The target is a two-component response regulator from Sandaracinus amylolyticus.

Target sequence: MARLLVAEDYDDFRELLADYLRARGHDVIEARNGAEAVEAARLEHPDAIVMDLMMPVRDGASATRELKSSSATRGIPVVAVTAAAPRGVPAQEICPGCDALVAKPVDFGTLLGTLASLLRS

Starting nanobody, numbered sequentially along the chain: QVQLVESGGGVVQTGDSLMLSCTVSGHTSSIQVMGWFRQTPRKQREFVAAIFAKDDETIYGNSVKGRFTVSRDNAKNMVYLRMNSLKPEDTAVYFCAVLTAIYLPGGGSGDYFYWGQGTQVTVSS

In silico complex, binder last:
Amino acid sequence: MARLLVAEDYDDFRELLADYLRARGHDVIEARNGAEAVEAARLEHPDAIVMDLMMPVRDGASATRELKSSSATRGIPVVAVTAAAPRGVPAQEICPGCDALVAKPVDFGTLLGTLASLLRS
Amino acid sequence: QVQLVESGGGVVQTGDSLMLSCTVSGHTSSIQVMGWFRQTPRKQREFVAAIFAKDDETIYGNSVKGRFTVSRDNAKNMVYLRMNSLKPEDTAVYFCAVLTAIYLPGGGSGDYFYWGQGTQVTVSS
Repeated sequence: MARLLVAEDYDDFRELLADYLRARGHDVIEARNGAEAVEAARLEHPDAIVMDLMMPVRDGASATRELKSSSATRGIPVVAVTAAAPRGVPAQEICPGCDALVAKPVDFGTLLGTLASLLRS
Repeated sequence: QVQLVESGGGVVQTGDSLMLSCTVSGHTSSIQVMGWFRQTPRKQREFVAAIFAKDDETIYGNSVKGRFTVSRDNAKNMVYLRMNSLKPEDTAVYFCAVLTAIYLPGGGSGDYFYWGQGTQVTVSS
């Protein structure tokens, strides 16, 4: 249905999440850090990105800023995934440029619904 | 806090079926997903199959879809992998795994895997 980019450094969790989304008919591109995420977004033109904010090499917040600074990638919706989501704090305070926030531990149904909402826009 | 014990591995022939079992004990209320991964000496650990605790939804890795079935017995805290039409390429150590949702005040909340010790499955030509 859509092409999704999943950026997550925890390999087993990233693979499980990717196969969850593939079971729902999506194509999934995997990235292990923010640098890989930026490169994949440029090369593969995903319809949306699931971006873990806390990754080694390059974190997700930094990657999101770069994606949103370029006309080629700024239009791609970004769902931030983070353990650092204090109750009631807007997504733009935690991840400027992100289009939505999903707190860890990840509720897979909530993530899927958030993606569906952003893909309809 | 979660302990996993696999059983049912062994040596079988191409085309055979085999059933793996995993007993899950300890603090099981936080388990979100139960499933199976496998490891060969030449490759990174590969996702095989999972079942979601909330609704029993199942997902499968591409290499096993249509041949393997994951299931569970909620009353016994057991998860199973029925493997049909086995091929030499299915030879691996199979690990039972659970993904837990951990909520900690002050940080450390997240998704964490717990792993069994693994059981060997060998498929001969």

All structures and binding effects described here are computed, not measured.

The first candidate changes the nanobody's Ile59 to Leu and Phe113 to Ile. Ile59, in CDR2, rests on the target's Asp19 and Tyr20, while Phe113, in CDR3, covers its Tyr10, Asp12 and Phe13. This variant is one to drop, with worse predicted binding. Leu59 shifts to the target's Tyr20 and Ala23. Ile113 reaches Leu16 and keeps a backbone hydrogen bond to Tyr10, but stops packing against Tyr10 and Phe13. Losing that aromatic contact may be the cost, though neither mutation is tested alone.

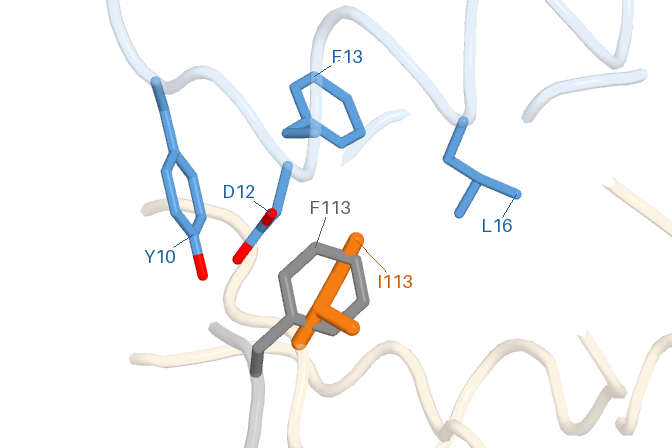
Phe113 to Ile near the target's Tyr10, Asp12, Phe13 and Leu16, with the old side chain gray, the new one orange and target residues blue. These views use one predicted model apiece and draw its polar contacts as dashes; some don't hold up in repeat predictions, and the text doesn't count them.

Next come Gln32 to Tyr and Val33 to Phe in CDR1, with Phe52 to Leu in CDR2. Gln32 hydrogen-bonds to the backbone of the target's Val106 and touches its Phe108, Val33 meets its Leu16, and Phe52 lies against its Tyr20 and Phe108. Relative to the incumbent, still the starting design, the trio greatly weakens the predicted association. No reliable binding arrangement emerges. Two new rings may crowd CDR1 just as CDR2 loses a useful one.

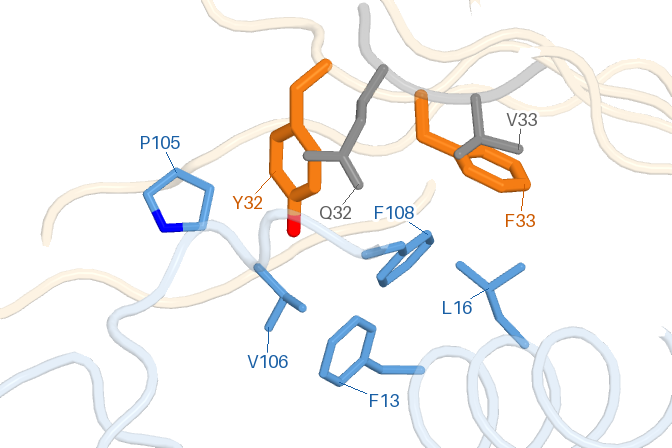
Gln32 to Tyr and Val33 to Phe, with the target's Phe13, Leu16, Pro105, Val106 and Phe108.

Another candidate makes three CDR3 mutations: Tyr103 to Phe, Asp111 to Pro and Phe113 to Asp. Tyr103 and Asp111 both touch the target's Pro105, and Asp111 also meets Phe13 and hydrogen-bonds to the Val106 backbone, near the patch Phe113 covers. The mutant should bind far less avidly than the incumbent, and its placement is uncertain. Proline could distort the loop, while Asp113 would put a negative charge beside the target's Asp12.

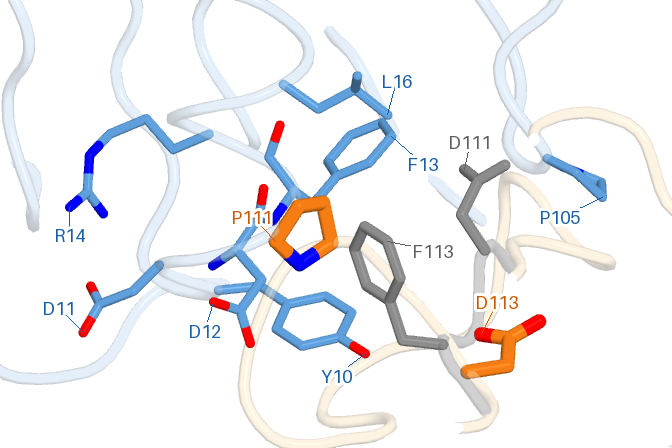
Asp111 to Pro and Phe113 to Asp, laid onto the earlier design's pose, near the target's Tyr10, Asp12, Phe13 and Pro105.

Gly110 to Ser alters a CDR3 residue that only grazes the target's Lys104 and Pro105. The variant's predicted grip is about as tight as before, so the incumbent stays. Ser110 remains peripheral. The nanobody's Ser109 gains a hydrogen bond to the Lys104 backbone, while its Gln32 and Tyr103 lose some packing, and these shifts may cancel.

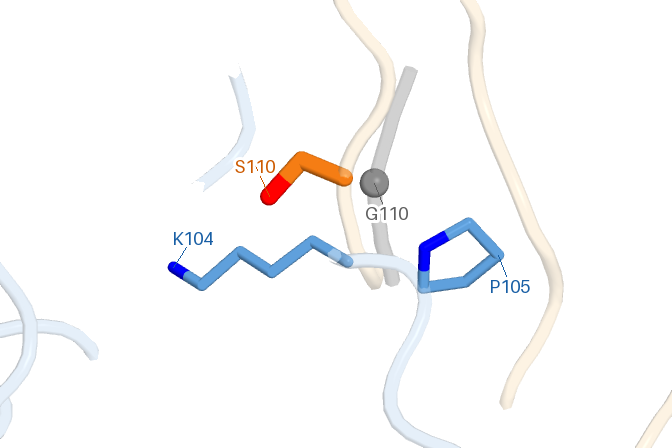
Gly110 to Ser beside the target's Lys104 and Pro105.

The following candidate combines Ile59 to Val, Leu99 to Val and Gly110 to Arg. Ile59 sits on the target's Asp19 and Tyr20, Leu99 in CDR3 meets its Phe13 and Phe108, and Gly110 lies at the edge. This is a drop, predicted to bind far worse, with no dependable model of the complex. Shortening two hydrophobic side chains could leave gaps, although the arginine's part cannot be separated.

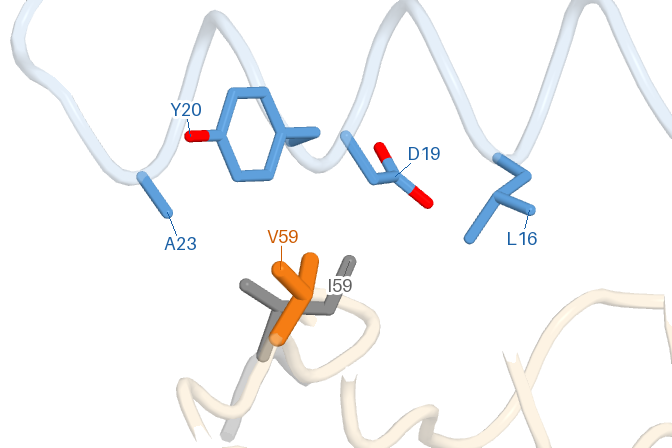
Ile59 to Val, with the target's Leu16, Asp19, Tyr20 and Ala23.

Phe52 to Gln is paired with Ile102 to Phe. Phe52 contacts the target's Tyr20 and Phe108, whereas Ile102 in CDR3 just brushes its Pro105. Against the incumbent, the pair sharply weakens the modelled association, and the nanobody finds no convincing position. Glutamine is probably a poor substitute between two aromatic rings, but the added bulk at 102 could also matter.

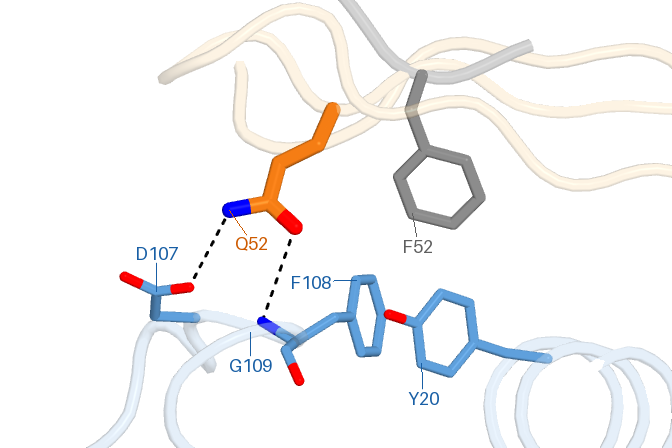
Phe52 to Gln, with the target's Tyr20, Asp107, Phe108 and Gly109.

Ile102 to Lys and Tyr112 to Asp put charges at two CDR3 positions that lightly touch the target's Pro105 and Tyr10, respectively. This mutant should bind much less avidly than the incumbent. Neither new residue holds a steady contact, and the nanobody's Gln32 stops packing on the target's Phe108. Such small contact changes do not explain so large a loss.

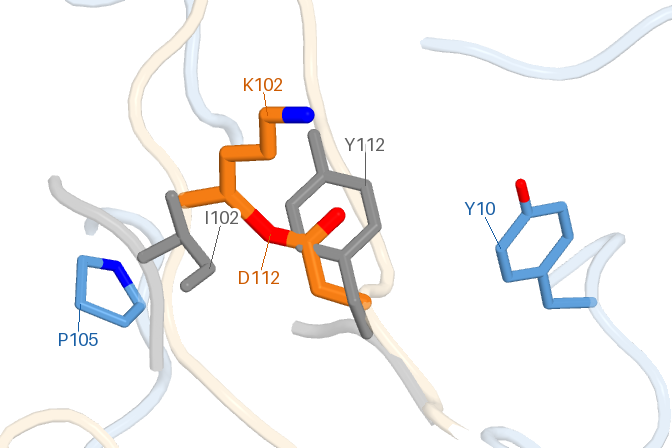
Ile102 to Lys and Tyr112 to Asp, with the target's Tyr10 and Pro105.

Val33 to Ile, Ile59 to Asp and Gly110 to Ile come next. Val33 touches the target's Leu16, Ile59 its Asp19 and Tyr20, and Gly110 skims its Lys104 and Pro105. The predicted grip is far looser than before, with no trustworthy arrangement to inspect. One plausible culprit is Asp59, which would replace hydrophobic packing with a like charge next to the target's Asp19.

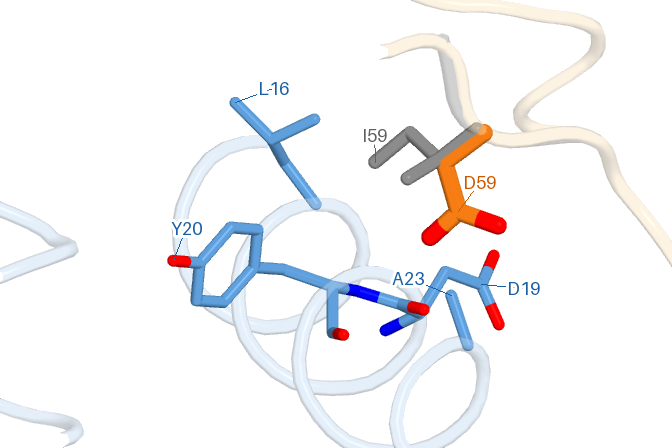
Ile59 to Asp, laid onto the earlier design's pose, with the target's Leu16, Asp19, Tyr20 and Ala23.

The next candidate carries Glu57 to Phe, Ala101 to Lys and Tyr112 to Arg. Glu57 in CDR2 forms a salt bridge with the target's Arg24, Ala101 in CDR3 touches its Pro105, and Tyr112 grazes its Tyr10. This one is a keeper, predicted to bind better, and becomes the incumbent.

Phe57 trades the salt bridge for packing along the target's Tyr20, Ala23 and Arg24. Lys101 still touches Pro105 and adds both packing and a salt bridge with the target's Asp107. Arg112 has no lasting contact, and Phe113 loses its backbone hydrogen bond to Tyr10. Broader helix coverage and the new charge pair probably outweigh the losses, though the credit cannot be divided.

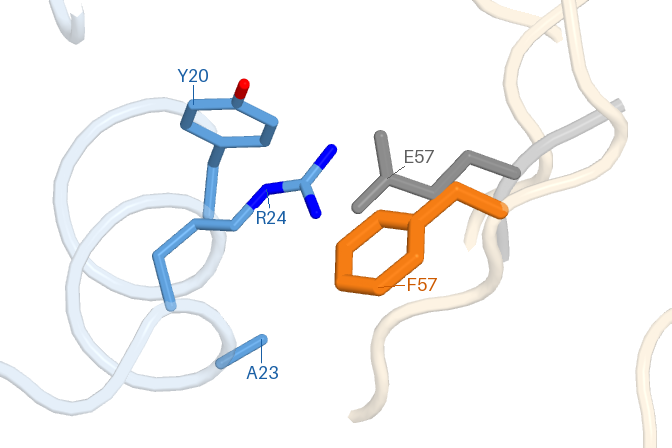
Glu57 to Phe, with the target's Tyr20, Ala23 and Arg24.

On this new background, Tyr103 to Phe removes only the hydroxyl from a ring resting on the target's Pro105. Relative to the incumbent, the mutation weakens the predicted association. Phe103 still touches Pro105, so the contacts offer no explanation. The hydroxyl may help through solvation or by supporting the loop's shape.

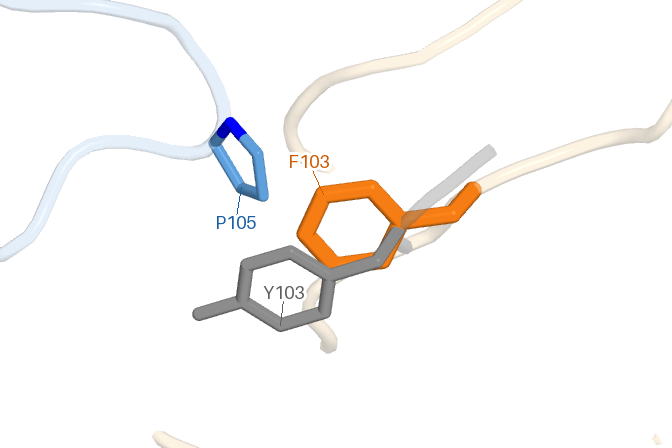
Tyr103 to Phe beside the target's Pro105.

Gly108 to Tyr and Ser109 to Gly change neighbors in the nanobody's CDR3. Gly108 has no steady partner, and Ser109 lightly touches the target's Ala83, Lys104 and Pro105. The mutant should bind more avidly than the incumbent, and takes its place. Tyr108 only brushes the target's Ala83, but Gly109 makes a backbone-to-backbone hydrogen bond with it. Glycine's flexibility may let the loop approach more closely, although the tyrosine could contribute too.

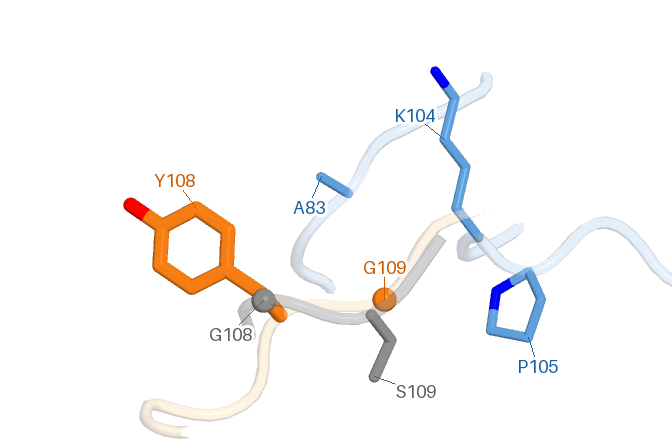
Ser109 to Gly and Gly108 to Tyr, with the target's Ala83, Lys104 and Pro105.

Gly110 to His then comes with Phe113 to Asp. Gly110 still skims the target's Lys104 and Pro105, while Phe113 now spans its Tyr10, Asp12, Phe13 and Leu16. The predicted grip is much looser than before, and the complex cannot be modelled with confidence. As in the earlier Asp113 candidate, a carboxylate seems ill suited to a largely hydrophobic patch with an acidic neighbor.

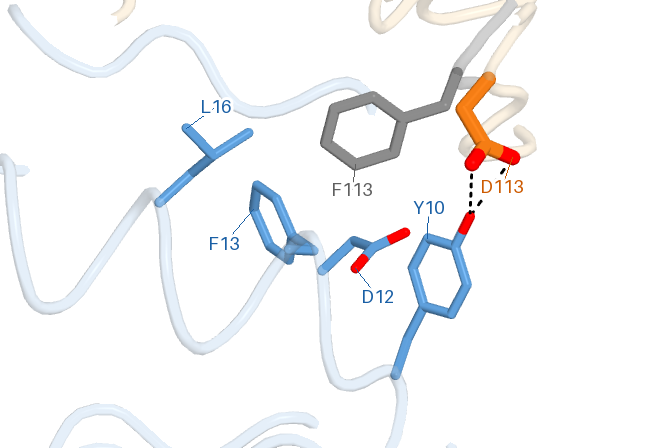
Phe113 to Asp, with the target's Tyr10, Asp12, Phe13 and Leu16.

Leu99 to Ser is combined with Tyr103 to Phe. Leu99 packs against the target's Phe13 and Phe108, and Tyr103 against its Pro105. The variant is a drop, with far worse predicted binding and no clear placement. Phe103 alone costs less, which points to serine being too small and polar for the two target rings.

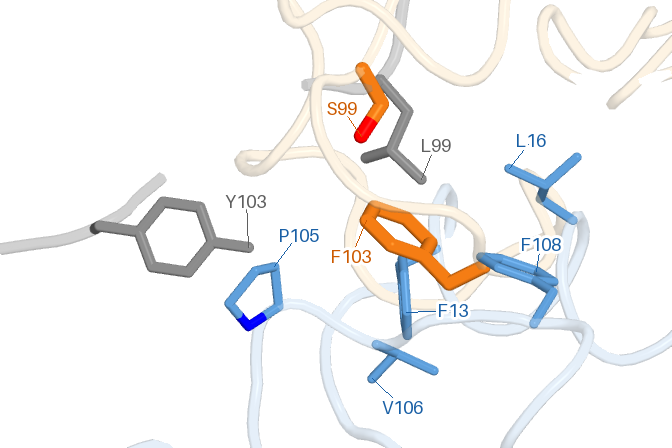
Leu99 to Ser and Tyr103 to Phe, laid onto the earlier design's pose, near the target's Phe13, Pro105 and Phe108.

Gly110 to Lys puts a long, charged side chain at the fringe, by the target's Lys104 and Pro105. Relative to the incumbent, it strengthens the predicted association and is carried forward. Lys110 itself makes only glancing contact, while the nanobody's Lys101 picks up packing on the target's Asp107. The benefit may be indirect, through loop shape or overall charge, since serine here made little difference in the starting design.

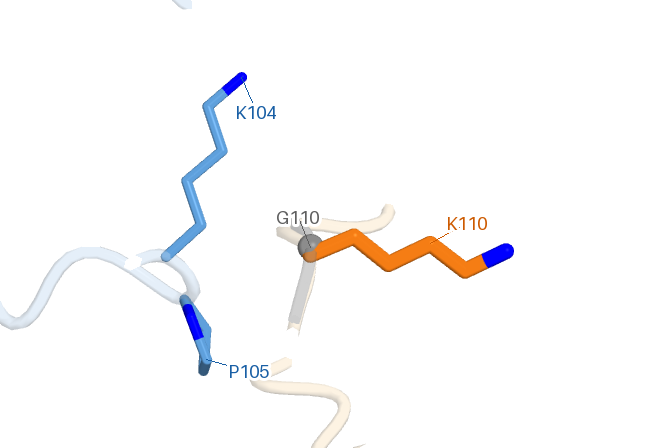
Gly110 to Lys beside the target's Lys104 and Pro105.

Another candidate brings Gly109 to Leu, Asp111 to Phe and Phe113 to Trp. Gly109 hydrogen-bonds to the target's Ala83 backbone and Asp111 to its Val106 backbone, while Phe113 covers the patch around its Phe13. This mutant should bind far less avidly than the incumbent, and yields no credible arrangement. Three larger side chains may overfill the site and disrupt both hydrogen bonds.

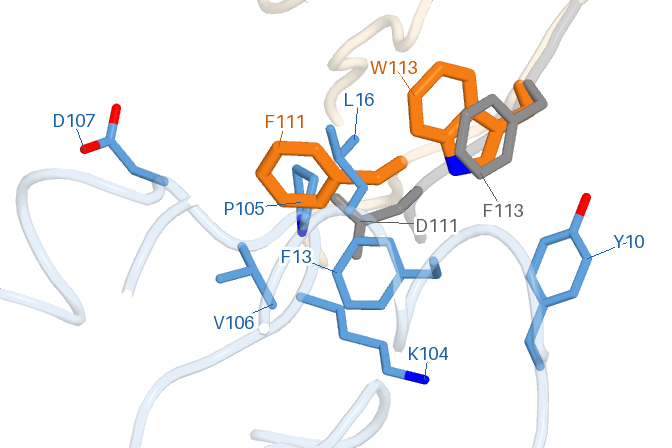
Asp111 to Phe and Phe113 to Trp, laid onto the earlier design's pose, near the target's Tyr10, Phe13, Leu16, Pro105 and Val106.

Tyr103 to Leu swaps the ring on the target's Pro105 for an aliphatic side chain. The predicted grip is looser than before, and the incumbent stands. Leu103 keeps the contact, as phenylalanine did, so simply touching the proline appears insufficient. Both replacements lack tyrosine's hydroxyl, though the contacts reveal no role for it.

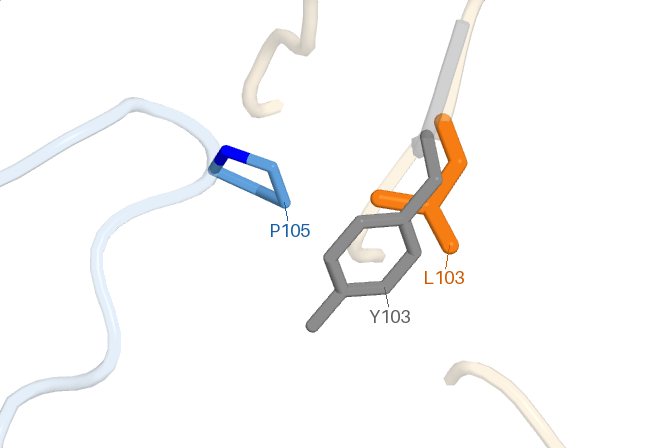
Tyr103 to Leu beside the target's Pro105.

The best design overall carries Glu57 to Phe, Ala101 to Lys, Gly108 to Tyr, Ser109 to Gly, Gly110 to Lys and Tyr112 to Arg. It is predicted to bind far better than the start, with a confidently modelled interface.

Final sequence: QVQLVESGGGVVQTGDSLMLSCTVSGHTSSIQVMGWFRQTPRKQREFVAAIFAKDDFTIYGNSVKGRFTVSRDNAKNMVYLRMNSLKPEDTAVYFCAVLTKIYLPGGYGKDRFYWGQGTQVTVSS

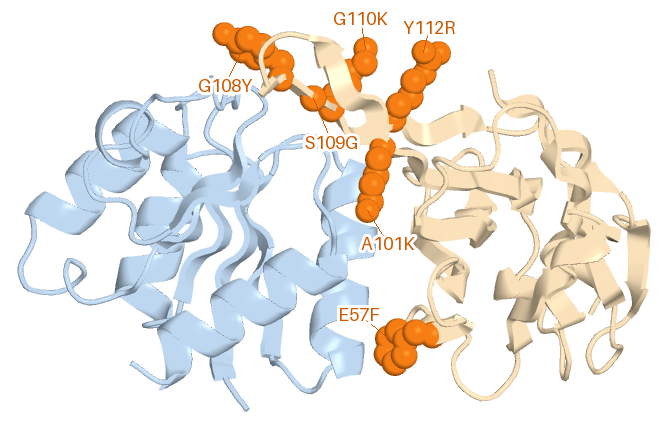
The whole final complex, with the target pale blue, the nanobody pale orange and side chains that differ from the start as orange spheres.

The predictions favor hydrophobic coverage of the target's helical face. The nanobody's Phe113 spans Tyr10, Phe13 and Leu16, its Leu99 meets Phe13 and Phe108, and its Phe52 meets Tyr20 and Phe108. Val33 and Phe47 add packing on the target's Leu16, while Phe57 and Ile59 extend the patch to its Ala23.

Along the target's loops, the favored design uses specific polar partners. Its Gln32 and Asp111 hydrogen-bond to the Val106 backbone, its Gly109 pairs with the Ala83 backbone, and its Tyr108 rests on Ala84. Positive charges meet the target's acids, Lys101 at Asp107 and framework Arg45 at Asp12. Single mutations support tyrosine at nanobody position 103 and lysine at 110.

The predictions argue against acids at nanobody positions 59 and 113, smaller or polar residues at 52 and 99, and heavy bulk at 32, 33 and 111. Those warnings come from combined mutations, so each is less certain than the preferences at 103 and 110.